# Fitting a nanobody to an AbfB domain

A binder that covers a protein surface strips water from its polar groups and must offer them new partners while still packing closely. This site, on an AbfB domain-containing protein from Streptomyces sp. NRRL S-350, posed that problem across strands, loops and a short helix. Nothing was measured: all structures and effects on binding were predicted by a model.

Target sequence: SPAGDKADATWIVRTGLADSSCLSFESANKPGQFLHHSAFELYLNADNGGGTFAQDATFCPTPGNSGQGSSFRSANYPTKYLRHYAYTAYIASNGGSNSWDSATSWAADTSWLVAQPWS

Starting nanobody: QVQLQESGGGLVQAGGSLRLSCAASGRTSSIAATGWFRQAPGKEREFVAAISWSGGSIYDADSVKGRFAISRDNAKNTVYLQMNSLKPEDTAVYYCAATRSFLYSIGETSFDYWGQGTQVTVSS

Predicted starting complex, target first:
């Protein structure tokens, strides 16, 4: 499955494919493949060099919506954030029309932490 | 397969302290981070604190910042939650949870493994 397979996913943070001030997420398990949205669901595919793919794969960090960690705003859908919801990943608005836009737990679902090597 | 077992819950007066423990067993090398959630009656389960398995990253919710401290003991595969200055609103079932993901949200569905919970009751 796409990025919703959190149990085995390890991500390498890269400079955003469409915006160098933002980020893209490369799969450590499948080098060359990046997290990108399509119809607001997240998928993992190889960078095809196209502008649409680059936009879909670019996420801009903001302070976490819960006050903890970071949130990741979609570069080309700026009201939508990377969200873990119902065991998979989406880009989601707070209170939009899709089931994954539910306001319930939205702030927590869009707030992400990084497990890091010891400092 | 990872099993998590909480201990240390109980009844305590407001202003008191408790230390919760979460012992992990099984394939613990797959764990990236361990954390604590709590659920009061009629409320959603909420994030309390998390610590990376390496011990390098610690996060805690604003509602407990300065009062609760998460820590780990590498040799015992155990994560602790020291809870100080307890308030009646801290009354909840506290759950230990673990994720295999390097990048994880603080939403409960982001966590792969869960303990059965331990009750903490803070009386006024």
């Amino acid at each position: 499955s796409p990025a919703g397979d959190k149990a085995d996913a390890t991500w390498i943070v890269r400079t955003g494919l469409a915006d160098s001030s933002c980020l893209s997420f490369e799969s450590a398990n499948k080098p060359g493949q990046f997290l990108h949205h399509s119809a607001f669901e997240l998928y993992l595919n190889a960078d095809n060099g196209g502008g649409t793919f680059a936009q879909d794969a670019t996420f801009c960090p903001t302070p976490g919506n819960s006050g903890q960690g970071s949130s990741f705003r979609s570069a080309n859908y700026p009201t939508k954030y990377l969200r873990h919801y119902a065991y998979t990943a989406y880009i989601a608005s707070n209170g939009g029309s899709n089931s994954w836009d539910s306001a319930t737990s939205w702030a927590a679902d869009t707030s992400w932490l990084v497990a890091q090597p010891w400092s | 397969q990872v099993q998590l077992q909480e201990s240390g819950g109980g009844l305590v007066q407001a202003g008191g302290s408790l230390r919760l423990s979460c012992a992990a067993s099984g394939r613990t090398s797959s764990i990236a981070a361990t954390g604590w959630f709590r659920q009061a009656p009629g409320k959603e389960r909420e994030f309390v604190a998390a610590i990376s398995w390496s011990g390098g990253s610690i996060y805690d919710a604003d509602s407990v910042k300065g009062r609760f401290a998460i820590s780990r003991d590498n040799a015992k595969n155990t994560v602790y939650l020291q809870m100080n200055s307890l308030k009646p609103e801290d009354t909840a079932v506290y759950y230990c949870a673990a994720t295999r993901s390097f990048l994880y949200s603080i939403g409960e569905t982001s966590f792969d493994y869960w303990g059965q919970g331990t009750q903490v009751t803070v009386s006024s």

Residues are numbered sequentially along each chain, without an antibody numbering scheme. In the starting design, the first lead, the binder's CDR3 loop paired backbone to backbone with target A108, S111, L113 and A115, with CDR2 lying alongside.

## Y to E at position 59 and G to N at position 107

This variant's predicted grip on the target loosened relative to the starting design. Binder Y59 in CDR2 had packed against target L113 and hydrogen-bonded to the V114 backbone, while binder G107 in CDR3 had bonded to the target A108 backbone. Glutamate offers a charge in place of a packing ring, but no reliable pose emerged and neither replacement could be singled out.

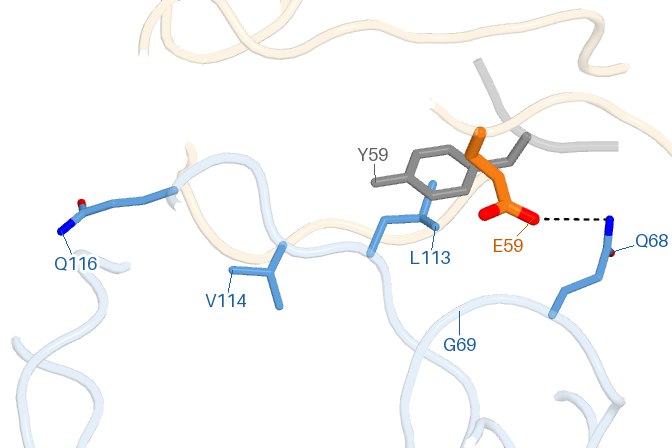
Y to E at position 59 near target L113 and V114, with the old side chain gray, the new one orange and target residues blue. Here and below, any dashes link polar atoms that lie close in one sampled model; the text counts only contacts that most of the models share.

## S to G at position 110

With this replacement, the binder was predicted to bind better and became the current lead. The CDR3 serine had only grazed target H84, whereas glycine hydrogen-bonded to it through the backbone. Binder S105 traded packing on target D109 for bonds to the A108 and D109 backbone, and binder I106 reached target Q68. Glycine's flexibility may have let the loop settle more closely.

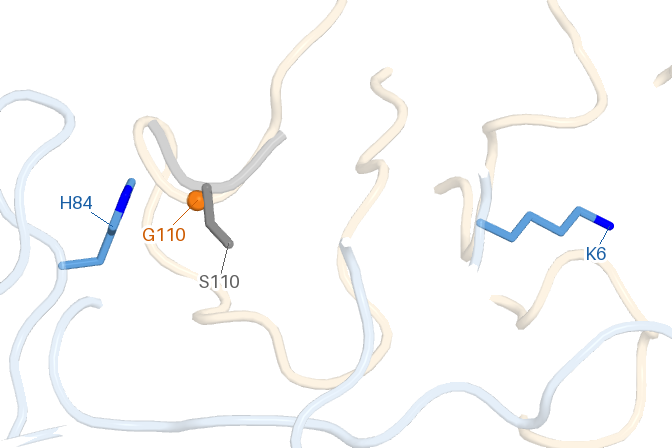
S to G at position 110, with target K6 and H84.

## G to R at position 56

Against the current lead, predicted binding was about equivalent, and the replacement was not kept. Arginine in CDR2 packed against target Q116, which glycine had scarcely reached, and binder W53 met target W118. The added contact brought no evident benefit.

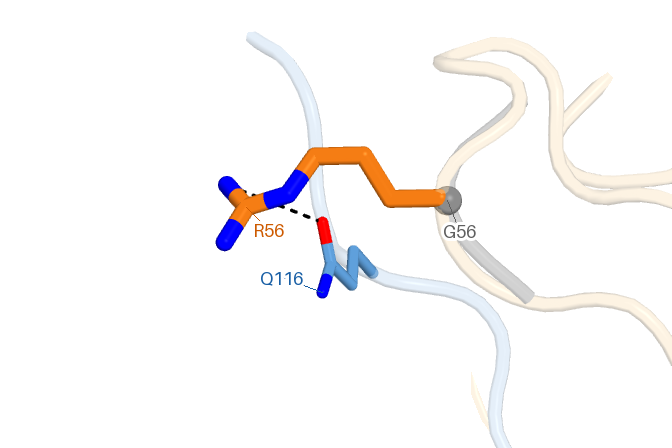
G to R at position 56, with target Q116.

## W to M at position 53

The computed verdict was no real difference, so the current lead stood. Neither side chain at this CDR2 position touched the target steadily, which probably explains the tolerance. Elsewhere, binder D62 gained a hydrogen bond to target Q68.

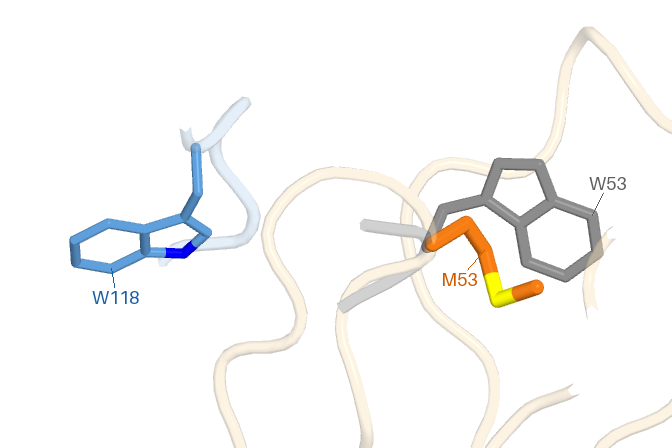
W to M at position 53, with target W118.

## S to L at position 105 and T to V at position 109

These replacements greatly weakened predicted binding, and no dependable pose was found. In CDR3, S105 had bonded to the backbone of target A108 and D109 and packed on W112. Binder T109 had bonded to target H84 and packed on Y87. Each replacement removed a hydroxyl, a plausible cost, though their effects could not be separated.

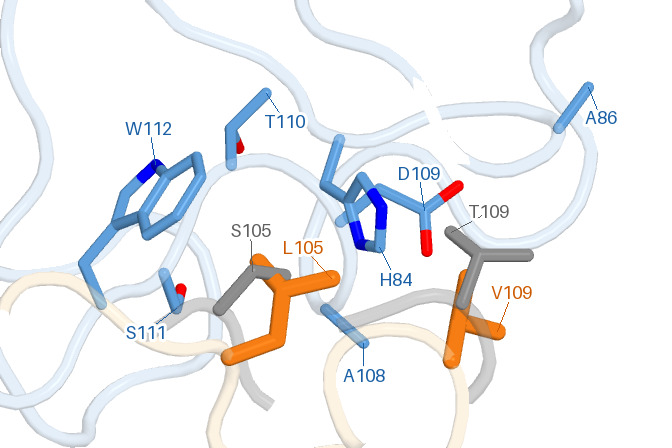
S to L at position 105 and T to V at position 109, with target H84, A108, D109 and W112.

## W to S at position 53 and T to S at position 109

The modelled grip tightened, and this variant became the current lead. Binder S53 packed against target W118, where tryptophan had made no steady contact. Binder S109 kept the backbone bond to target H84 and the contact with Y87, but its side chain now packed on H84 instead of bonding to it. Binder S105 exchanged its bonds to the target backbone for packing on D109. Smaller residues may have fitted more easily, but neither replacement alone could take the credit.

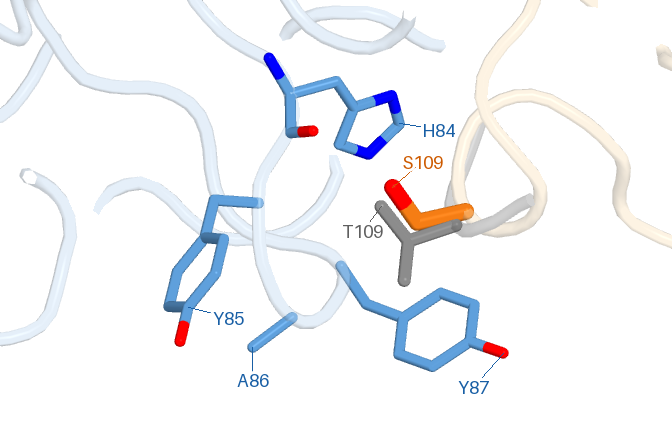
T to S at position 109, with target H84 and Y87.

## A to V at position 32 and G to K at position 107

With this pair, the binder was expected to bind far worse than the current lead. Binder V32 in CDR1 packed on target A115, and K107 formed a salt bridge with target D109, where the old residues had made only glancing contact. However, the pose shifted, and binder F102, S105 and I106 lost packing on target P117, D109 and Q68, respectively. The new contacts apparently did not repay the displacement.

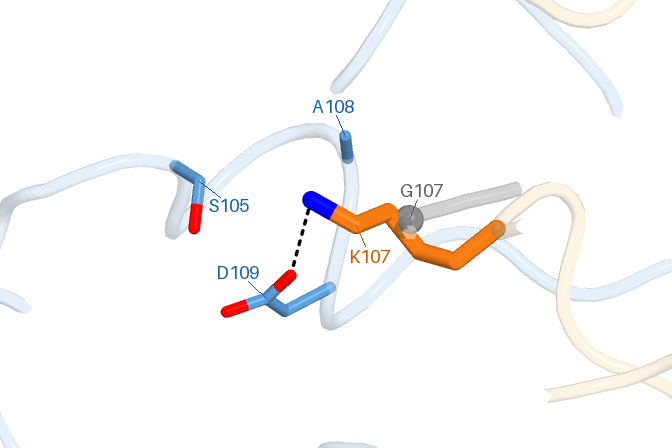
G to K at position 107, with target A108 and D109.

## G to F at position 107

Compared with the current lead, predicted binding was weaker. Phenylalanine packed against target H84 and D109, but the pose moved again. Binder S101 gained contacts with target A9 through W11, while binder D62 and I106 lost hold of target Q68. This single replacement suggested that the loop had little room for a large side chain here.

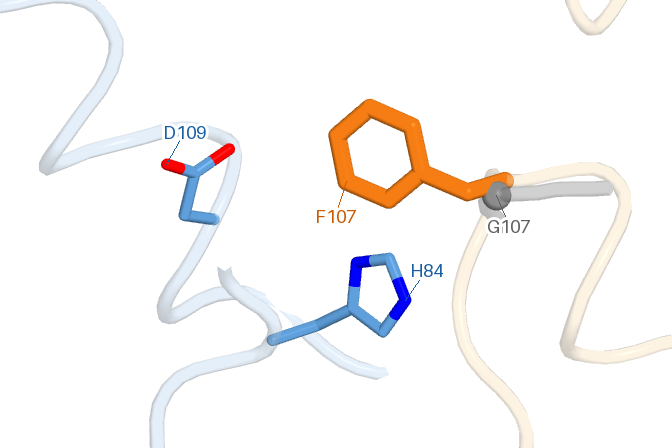
G to F at position 107 near target H84 and D109, with the old binder laid onto the new pose.

## F to G at position 102

The prediction for this variant was worse than for the current lead. Glycine preserved the CDR3 backbone bond to target A115 but gave up the ring's packing against A115, Q116 and P117. Backbone pairing alone seemed insufficient here, and glycine may also have made the loop floppier.

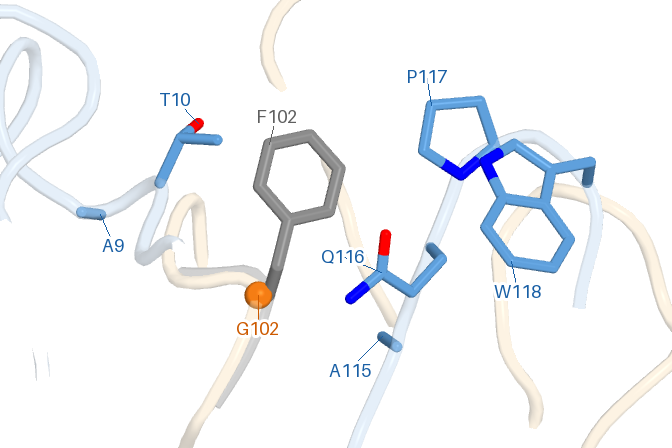
F to G at position 102, with target A115, Q116 and P117.

## S to Y at position 54

This CDR2 replacement weakened modelled binding, and the current lead stayed. Serine's hydrogen bond to target Q116 gave way to tyrosine packing on P117, and binder S109 lost contact with target Y87. A small polar group appeared to suit this spot better than a ring.

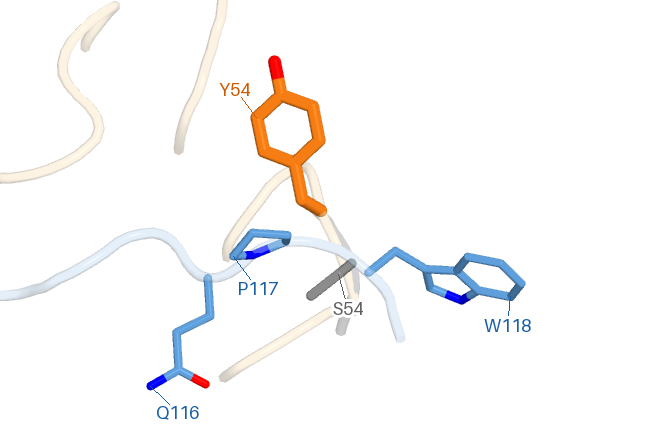
S to Y at position 54, with target Q116, P117 and W118.

## I to S at position 106

The predicted grip grew firmer, making this variant the current lead. Isoleucine in CDR3 had packed against target Q68, A108, S111 and L113. Serine kept the L113 contact and the backbone pairing with S111, and added side-chain hydrogen bonds to the backbone of A108 and S111. Binder S105 also regained its bond to the target D109 backbone. Satisfying the target's backbone was probably worth more than the hydrophobic contact surrendered.

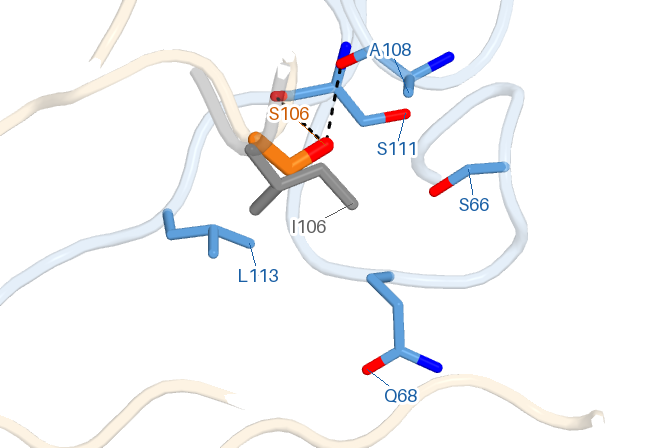
I to S at position 106, with target Q68, A108, S111 and L113.

## G to D at position 56 and S to Y at position 105

So altered, the binder was predicted to bind much worse than the current lead. Binder D56 found no steady partner. Y105 packed on target H84 and D109 and bonded to D109, but lacked serine's W112 contact and its bond to the D109 backbone. Binder S106 and S57 lost their bonds to target A108 and Q116, respectively. Crowding by the ring was plausible, although the aspartate may have contributed.

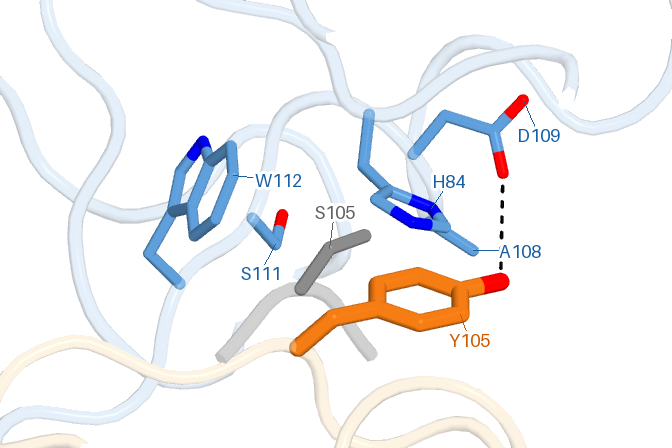
S to Y at position 105, with target H84, D109 and W112.

## S to D at position 54 and S to V at position 106

Beside the current lead, this variant was far weaker in the model. Binder S54 had by now been packing on target W118, whereas aspartate merely brushed A115 and P117. V106 made backbone bonds to target A108 and S111 and packed on A108 and L113, but could not supply serine's side-chain bonds. Either loss might have mattered.

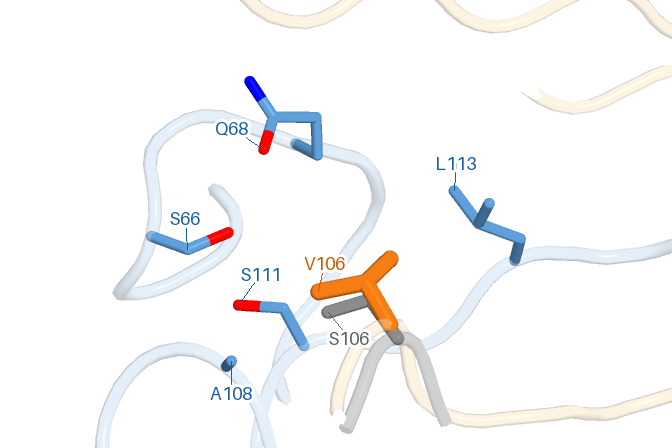
S to V at position 106, with target A108, S111 and L113.

## S to Y at position 106 and G to Q at position 107

The computed result was far worse than the current lead. Binder Y106 packed broadly and bonded to target S66, but serine's bonds to A108 and S111 disappeared. Binder Q107 bonded to target D109 and packed on A108, losing glycine's backbone pairing with A108. Together, the larger residues seemed to disrupt the close approach of the backbones.

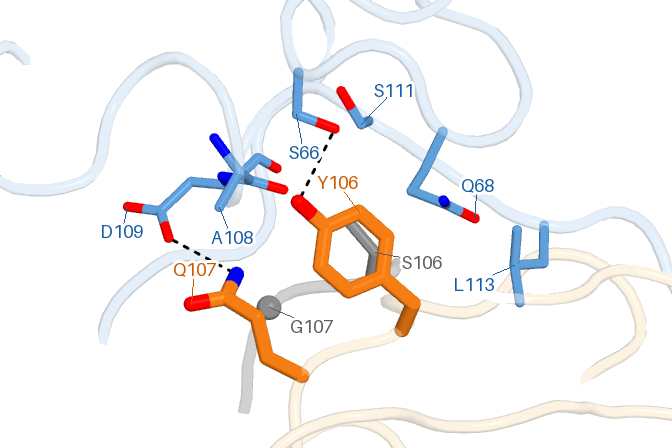
S to Y at position 106 and G to Q at position 107, with target S66, A108, D109 and S111.

## S to R at position 109

This replacement sharply reduced predicted binding relative to the current lead. Arginine kept the backbone bond to target H84 and packed along H84, Y85 and A86. It lost serine's packing on Y87 and the bonds to the A86 and Y87 backbone made in that lead. A long, charged side chain probably could not reach back to partners so close by.

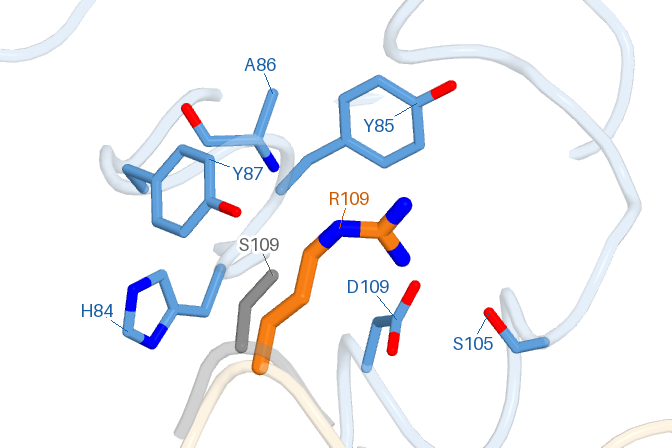
S to R at position 109, with target H84, Y85, A86 and Y87.

## S to N at position 57 and Y to I at position 104

The modelled grip became far looser than the current lead's, with no trustworthy pose. Binder S57 in CDR2 had bonded to the backbone of target V114 and Q116. Binder Y104 in CDR3 had paired with the target L113 backbone and packed on L113 and A115. Both sat along the same stretch of the target, and the loss could not be assigned to either.

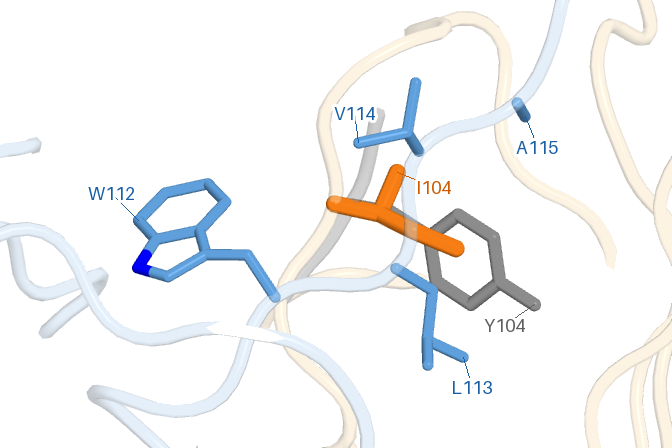
Y to I at position 104, with target L113 and A115.

## S to V at position 106

With valine as its only replacement, the binder was again predicted to bind far worse than the current lead. V106 packed on target A108 and L113 and kept the S111 backbone pairing, but the side-chain bonds to A108 and S111 were gone. Binder S54 and S57 also lost contact with target W118 and Q116. Valine thus sufficed for a large loss without D54, supporting the inference that this position favored a short hydrogen-bonding side chain.

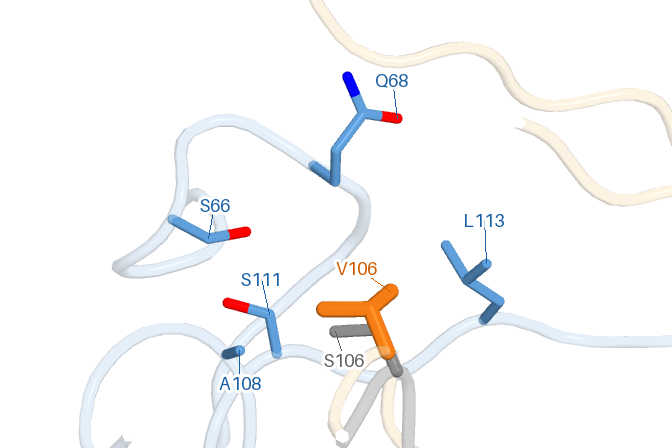
S to V at position 106, with target A108, S111 and L113.

## The resulting design and what the target favored

The best design carried W to S at position 53, I to S at position 106, T to S at position 109 and S to G at position 110. Its interface was confidently modelled, and its predicted binding was far better than that of the starting design.

Final nanobody: QVQLQESGGGLVQAGGSLRLSCAASGRTSSIAATGWFRQAPGKEREFVAAISSSGGSIYDADSVKGRFAISRDNAKNTVYLQMNSLKPEDTAVYYCAATRSFLYSSGESGFDYWGQGTQVTVSS

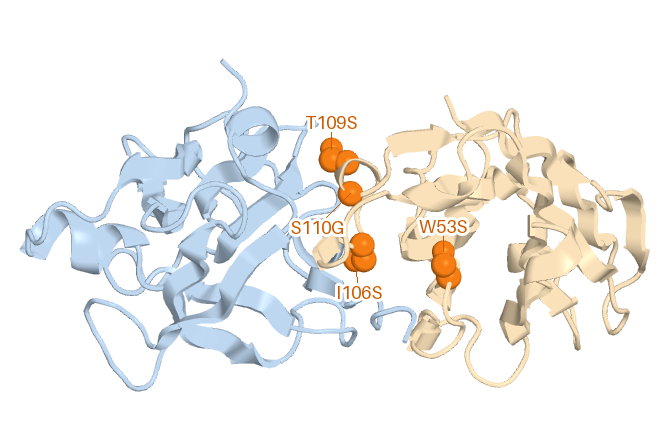
The final complex, with the target pale blue, the binder pale orange and side chains that differ from the start as orange spheres.

The predictions favored a CDR3 lying close against the target backbone from A108 to A115. Binder F102 supplied useful packing at target A115. Binder L103 covered target W112, and binder Y59 and Y104 covered L113, although their individual worth was not isolated.

Beyond those large side chains, the predictions favored small ones: serine at binder position 106 to bond with the target A108 and S111 backbone, serine at 109 beside target H84 through Y87, and glycine at 107 and 110. Serine at binder position 105 also looked worth keeping, though it was only replaced alongside other changes. In CDR2, serine was preferred to tyrosine at 54, while 53 and 56 tolerated some variation.

The models argued against removing the ring at binder position 102, placing a hydrophobic side chain at 106, or adding bulk at 107 or 109. On this surface, extra packing or a new salt bridge was no assurance of better predicted binding when the close fit of the loop was lost.